Scientist: The target is a bacterial Phage P1-related protein, with this sequence: MNEATDWLPPLVLFRDYDGDWDRYLNALYGWFKQDFIDSKPVFQGKRLGLKRHPLTHGKEATFWHMISEGKDEASRTPDFRRCERIRWPRPVIEHNEAPKVKWWVSVKRNENRIHIWLEDEDYIVVLADRKGFLLPWTAFLITREHTRRKLRKEYEAYWKNRPQKG

The starting nanobody is: EVQLVESGGGLVQPGGSLTLSCAASGFIVSKVVMAWYRQAPGKKRELVAGIDANLNTRYMDSVKGRFTISRDNAKNSVYLQMNSLRAEDTAVYYCAALVKRSGILIYYWGQGTLVTVSS

Predicted structure:
Amino acid sequence: MNEATDWLPPLVLFRDYDGDWDRYLNALYGWFKQDFIDSKPVFQGKRLGLKRHPLTHGKEATFWHMISEGKDEASRTPDFRRCERIRWPRPVIEHNEAPKVKWWVSVKRNENRIHIWLEDEDYIVVLADRKGFLLPWTAFLITREHTRRKLRKEYEAYWKNRPQKG
Amino acid sequence: EVQLVESGGGLVQPGGSLTLSCAASGFIVSKVVMAWYRQAPGKKRELVAGIDANLNTRYMDSVKGRFTISRDNAKNSVYLQMNSLRAEDTAVYYCAALVKRSGILIYYWGQGTLVTVSS
């Protein structure tokens, strides 16, 4: 048993909603609201905001990013693996210093991106840092080995000349 | 216009096999969630199997291991291979698609195809 991840909630399964997409979507959004709107996650003492626009069906862009795969809104479609893990981003953000969790910062398009990687589950949460204002950006499963290797190299490079918390 | 046309239903003996087909037009099946549902007389329509754009599949427990959902992108079609059929699998089977229209996700349904499992 890996007690370092006993804080992960169960998956939210589509089959538990008899394939009723509206019921499933409403349940997913209910958890998103609870985890990101009704209260805000905290990353290392900083409370997160939320990317609201564009709104789709009155739901925030971050919600759709969390349940869907695709590079833009036109190509974005729900992904079962992301939908099922809707409850994972909040505790992963808040347990960023847990033994099995790796975090680091990289620069993308002149913006700091905070990566929080639950390595044993190949699950990663990405936050955008906009001059100290943190936003959940995306969360996804790592499915390809070259991506895993790239992320590990980024992690190692970030910490190479930095003190680890300890 | 979005259209879903099911075919392949029929009468089959218990333990038998049947393949359902769903030909889609008006959207690209590889870019949406596709699913098979069934409805037995007097019962609610229930999910049988689903497949997302990344080929992740999900099944109801009672069909897992017996049914297989698949997709043919070239034919813009989705299939349900049904093996080891049982009397309780008797139902009208519907193909469904979760299609994005004007930023809204909408379920579209076919007309259904009847599967009867009987001795």

Colleague: All structures and binding effects discussed here are predicted by computation, not measured in a laboratory.

Scientist: Numbering each chain sequentially, the first trial is L105N, in the binder's CDR3 loop. What happens?

Colleague: The modelled interface deteriorates sharply. Leucine rests against the target's W64 and P78, whereas the asparagine variant cannot be placed on the target with confidence. A polar amide is probably a poor partner for those two nonpolar rings.

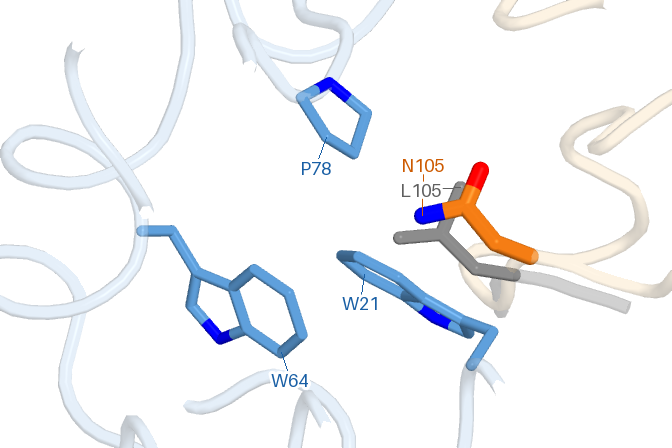
L105N near target W21, W64 and P78, with the old side chain gray, the new one orange and target residues blue. These views use one predicted model apiece and draw its polar contacts as dashes; a bond that most other predictions lack is treated as absent in the text.

Scientist: What about V32L, in CDR1?

Colleague: It is predicted to be harmful. Valine only grazes the target's T77, and no reliable binding arrangement emerges with leucine. The longer side chain might disturb the loop's shape, but so slight a contact does not explain the result.

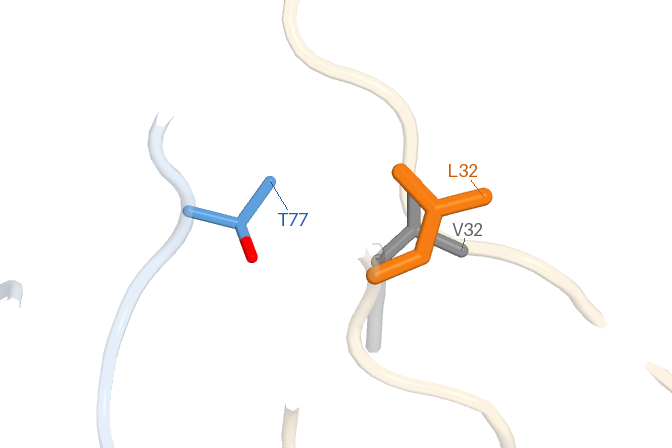
V32L beside target T77.

Scientist: And D52W, in CDR2?

Colleague: That mutation is expected to reduce affinity greatly. Although the aspartate sits near the like charge of target D79, it lies against target F80 and hydrogen-bonds to its backbone. The tryptophan variant's placement is uncertain. Its bulk and the loss of the carboxylate may cost more than relieving the repulsion gains.

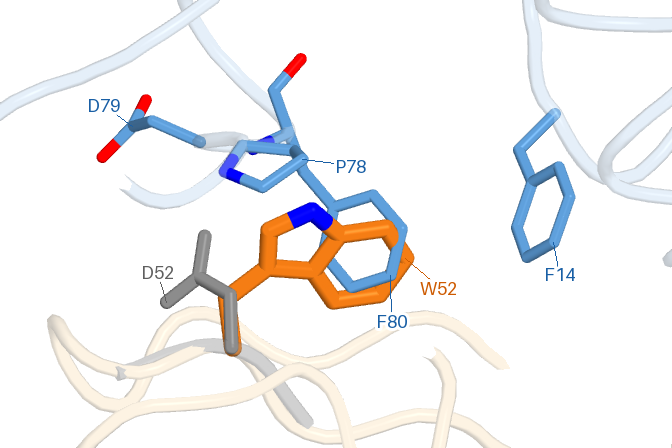
D52W laid onto the earlier design's pose, with target F14, P78, D79 and F80.

Scientist: How does L105A fare in CDR3?

Colleague: It is predicted to destabilize the complex severely, and no dependable pose is found. Alanine is nonpolar but probably too short to reach target W64 and P78 as leucine does. Taken with the asparagine result, this suggests that both size and hydrophobicity matter here.

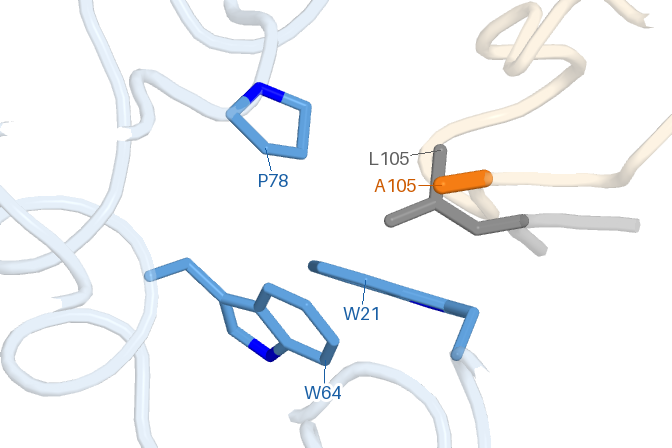
L105A with target W21, W64 and P78.

Scientist: What does N56H do in CDR2?

Colleague: The modelled interface deteriorates. Asparagine hydrogen-bonds to target D79 and R81 and leans on F80 and R81. Histidine keeps only the bond and packing with R81, so its ring seems less able than the small amide to serve several neighbours at once.

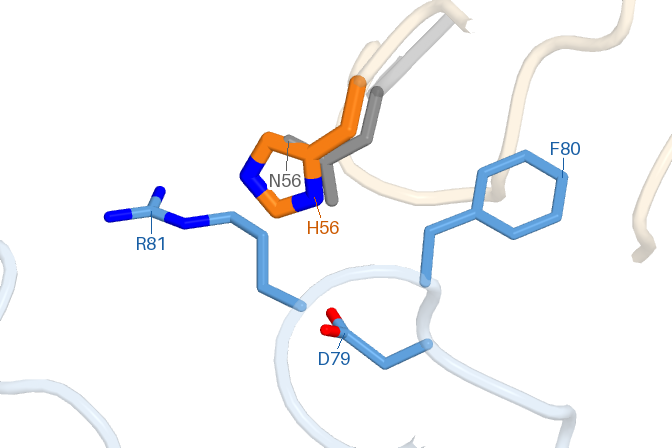
N56H with target D79, F80 and R81.

Scientist: What comes of V33I, in CDR1?

Colleague: This is expected to enhance affinity. Valine only brushes target T77, P78 and F80, while isoleucine, one carbon larger, settles against P78 and F80, apparently filling a small hydrophobic gap. The binder's N54 also gains packing with target E69. The V33I variant replaces the starting nanobody as the best design so far.

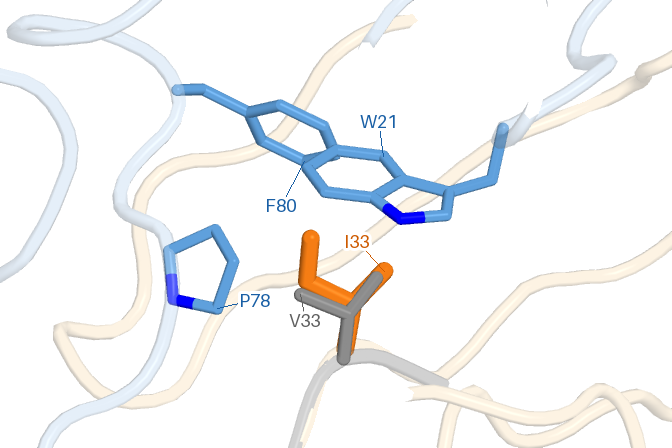
V33I with target W21, P78 and F80.

Scientist: On that design, what is the effect of Y107Q, in CDR3?

Colleague: The modelled interface improves, and the mutation is carried forward. Tyrosine lies against target W21 and hydrogen-bonds to the backbone of G19 and W21, whereas glutamine hardly reaches W21, so the local contacts do not explain the gain. Elsewhere, binder I33 now meets W21, and binder N54 trades its packing with target E69 for a hydrogen bond. Removing the ring may let the other loops sit better.

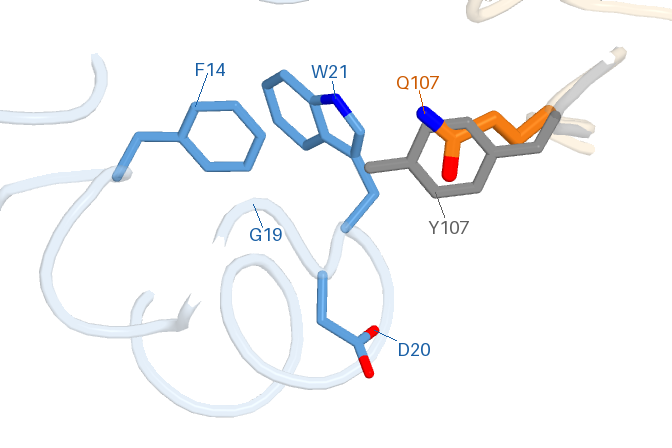
Y107Q with target F14, G19, D20 and W21.

Scientist: Suppose G50L, in CDR2, is added to V33I+Y107Q?

Colleague: It is predicted to be very harmful. Glycine makes only faint contact with target F80. Leucine presses on both F14 and F80, and binder K100 gains a hydrogen bond to the backbone of target R76. However, binder D52 loses its packing with F80, and binder I33 loses target W21. The added side chain may wedge its neighbours away from the target.

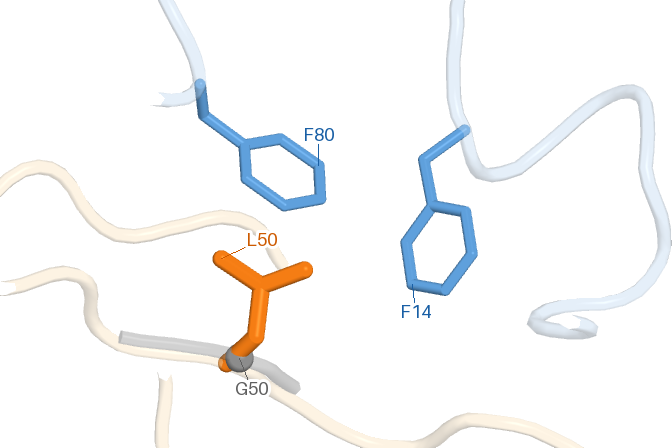
G50L with target F14 and F80.

Scientist: How about R58S, also in CDR2?

Colleague: Predicted affinity stays about the same, so the mutation is not kept. Serine retains contact with target F80, shedding both arginine's salt bridge to target E84 and its proximity to the positive R81. Those effects may cancel. Binder L47 gains packing with target R15, the binder's T57 backbone bonds to R81, and binder K100 bonds to the target's R76 backbone, while binder I33 leaves target W21.

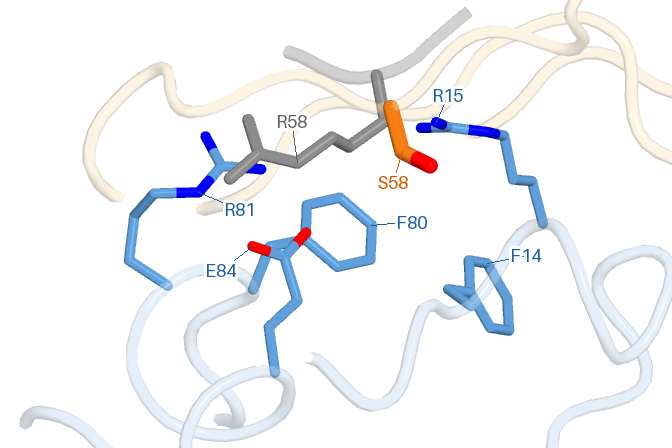
R58S with target F14, R15, F80, R81 and E84.

Scientist: What does L105N do in CDR3 now that V33I+Y107Q is present?

Colleague: It is predicted to destabilize the complex, though less drastically than before. Leucine's packing with target W64 and P78 gives way to glancing contacts with those residues and W21. Binder L47 and K100 gain the same contacts as with R58S, and I33 again loses W21. The amide still appears ill suited to this hydrophobic patch.

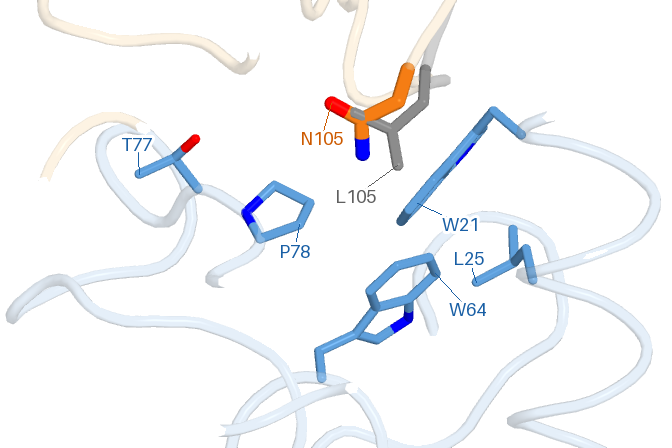
L105N with target W21, L25, W64, T77 and P78.

Scientist: And N56K, in CDR2?

Colleague: Affinity is expected to fall steeply. Asparagine hydrogen-bonds to target D79 and R81, but the lysine variant has no trustworthy pose. An amide can both donate and accept hydrogen bonds, while lysine's side chain only donates and would bring positive charge near R81. As with histidine, a larger side chain may also fit poorly.

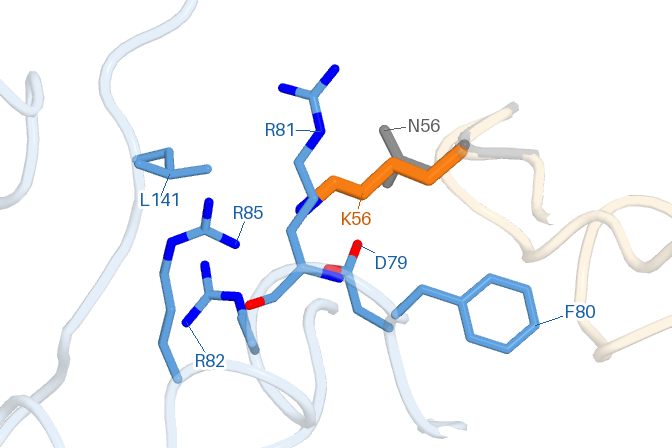
N56K laid onto the earlier design's pose, with target D79, F80, R81, R82, R85 and L141.

Scientist: What happens with L105F, in CDR3?

Colleague: It is predicted to be harmless, with no clear benefit, so leucine stays. Phenylalanine keeps target P78 and exchanges W64 for W21 and T77. Binder L47 picks up target R15, and binder I33 loses W21. The patch seems to accept another large hydrophobic side chain.

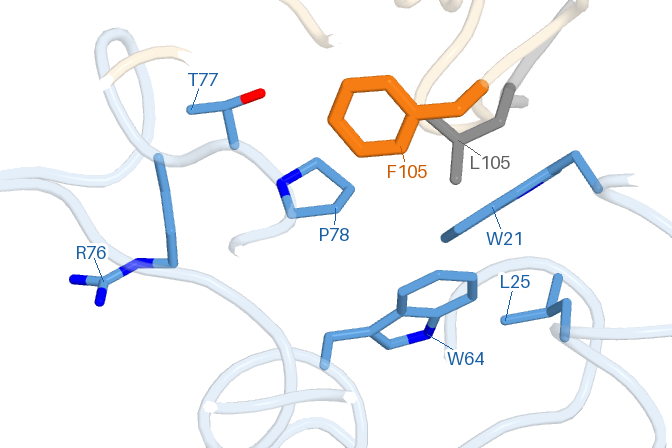
L105F with target W21, L25, W64, R76, T77 and P78.

Scientist: How does R58E turn out in CDR2?

Colleague: It is predicted to stabilize the complex. Arginine pairs with target E84 but sits near the like-charged R81. Glutamate forms salt bridges with target R15 and R81 and still rests on F80, at the price of a like charge near E84. The contact changes at binder I33, L47, T57 and K100 match those with serine, which brings no gain, so the new salt bridges are the likely reason. The best design so far is now V33I+Y107Q+R58E.

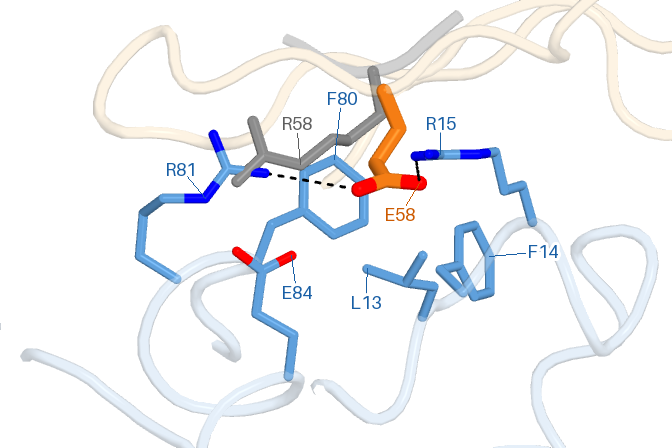
R58E with target L13, F14, R15, F80, R81 and E84.

Scientist: And L105F in the CDR3 of this design?

Colleague: The modelled interface is about as good as before. Leucine here lies against target W21 and P78. Phenylalanine keeps both and adds T77, while binder K100 loses its bond to the target's R76 backbone. The extra contact brings no evident advantage, and leucine is retained.

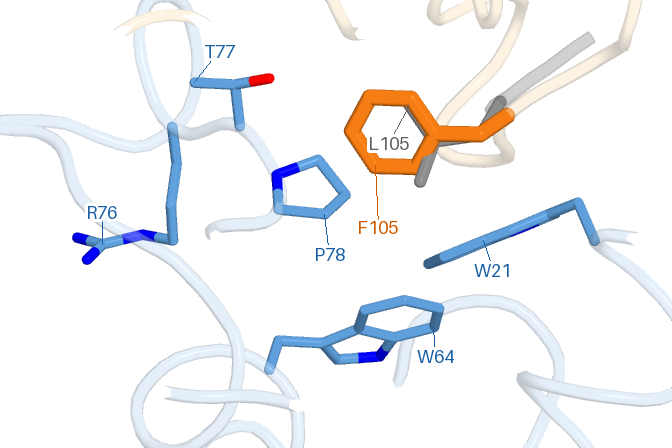
L105F with target W21, W64, R76, T77 and P78.

Scientist: What is the result of G50S, in CDR2?

Colleague: It is predicted to destabilize the complex greatly. Serine meets target F14 and F80, where glycine just skims F80. Meanwhile, binder E58 loses its packing with F80 and its salt bridge to target R81, and the binder's T57 backbone loses its bond to R81. Even a small side chain seems enough to unseat this stretch.

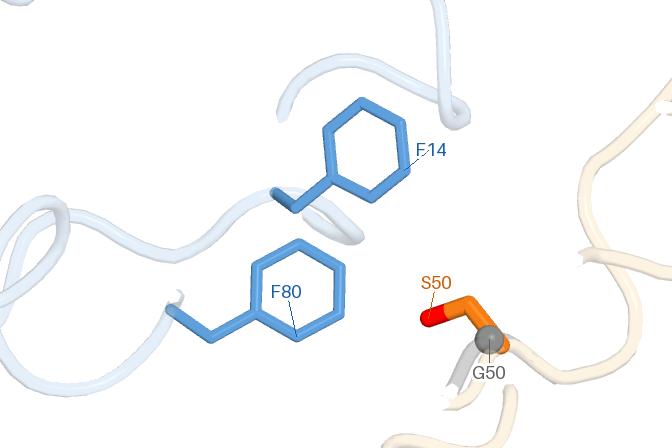
G50S with target F14 and F80.

Scientist: What about I104V, in CDR3?

Colleague: That is predicted to be harmless but no better, so isoleucine remains. Both side chains sit against target H57, suggesting that isoleucine's extra carbon contributes little here.

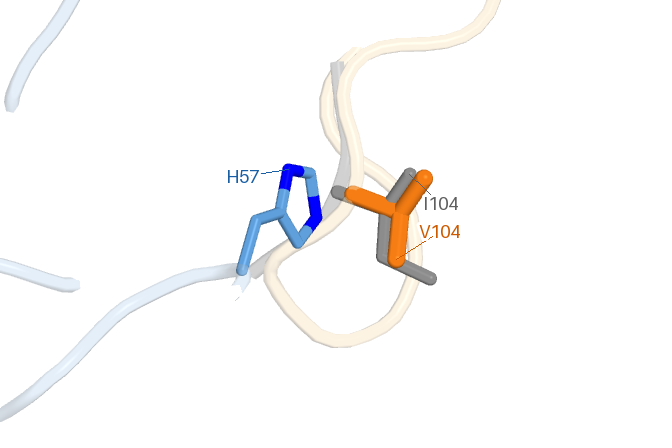
I104V beside target H57.

Scientist: How does G50M fare in CDR2?

Colleague: The modelled interface deteriorates badly. Unlike glycine, methionine makes close contact with target F14 and F80, but binder E58 comes off F80 and the binder's framework residue D61 loses its salt bridge to target R15. Branched, small polar and flexible side chains all add contacts here while costing others, which points to a lack of room.

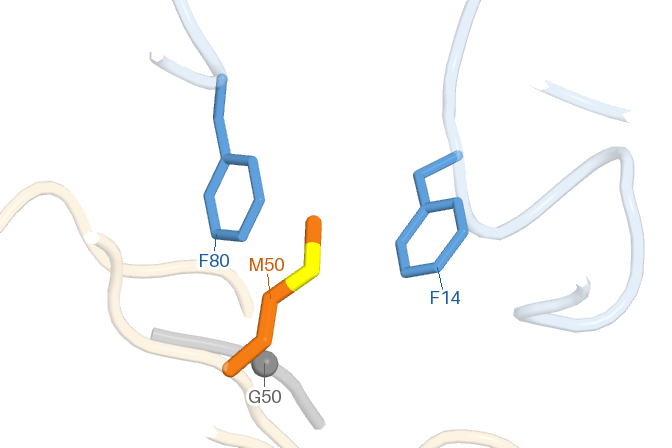
G50M with target F14 and F80.

Scientist: Which design is best overall?

Colleague: It is V33I+Y107Q+R58E, which is expected to have much higher affinity than the starting nanobody. Its modelled interface is confident, and its sequence is: EVQLVESGGGLVQPGGSLTLSCAASGFIVSKVIMAWYRQAPGKKRELVAGIDANLNTEYMDSVKGRFTISRDNAKNSVYLQMNSLRAEDTAVYYCAALVKRSGILIQYWGQGTLVTVSS

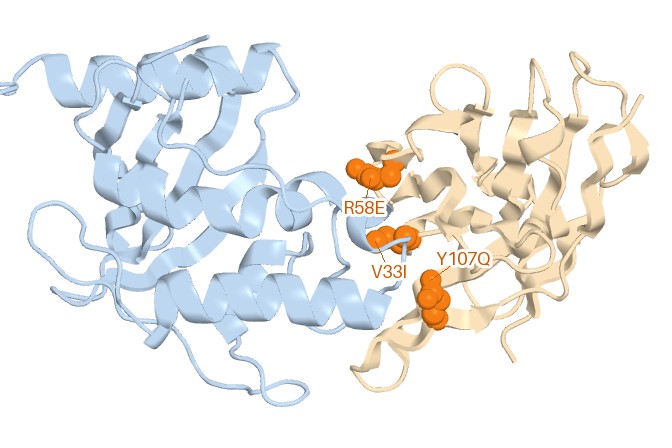
The whole final complex, with the target pale blue, the binder pale orange and side chains that differ from the start as orange spheres.

Scientist: So what does this target want from a binder?

Colleague: The predictions favor well-sized hydrophobic side chains around target W21, P78 and F80. That means isoleucine over valine at binder position 33, and leucine or phenylalanine at 105, avoiding alanine and asparagine. Position 104 accepts isoleucine or valine against target H57, and at 107 glutamine is preferred to tyrosine despite touching the target less.

They also favor precise polar partners in CDR2: binder D52 for the target's F80 backbone, N56 for target D79, and E58 for target R15 and R81. In the model, binder N54 bonds to target E69 and D79, and framework residues Y37, L47 and D61 cover target F14, R15 and G19, though no trial varies those positions.

Finally, the predictions favor keeping glycine at binder position 50, facing target F14 and F80, and avoiding leucine at 32, tryptophan at 52, and histidine or lysine at 56. Added bulk appears to help only where there is a gap to fill.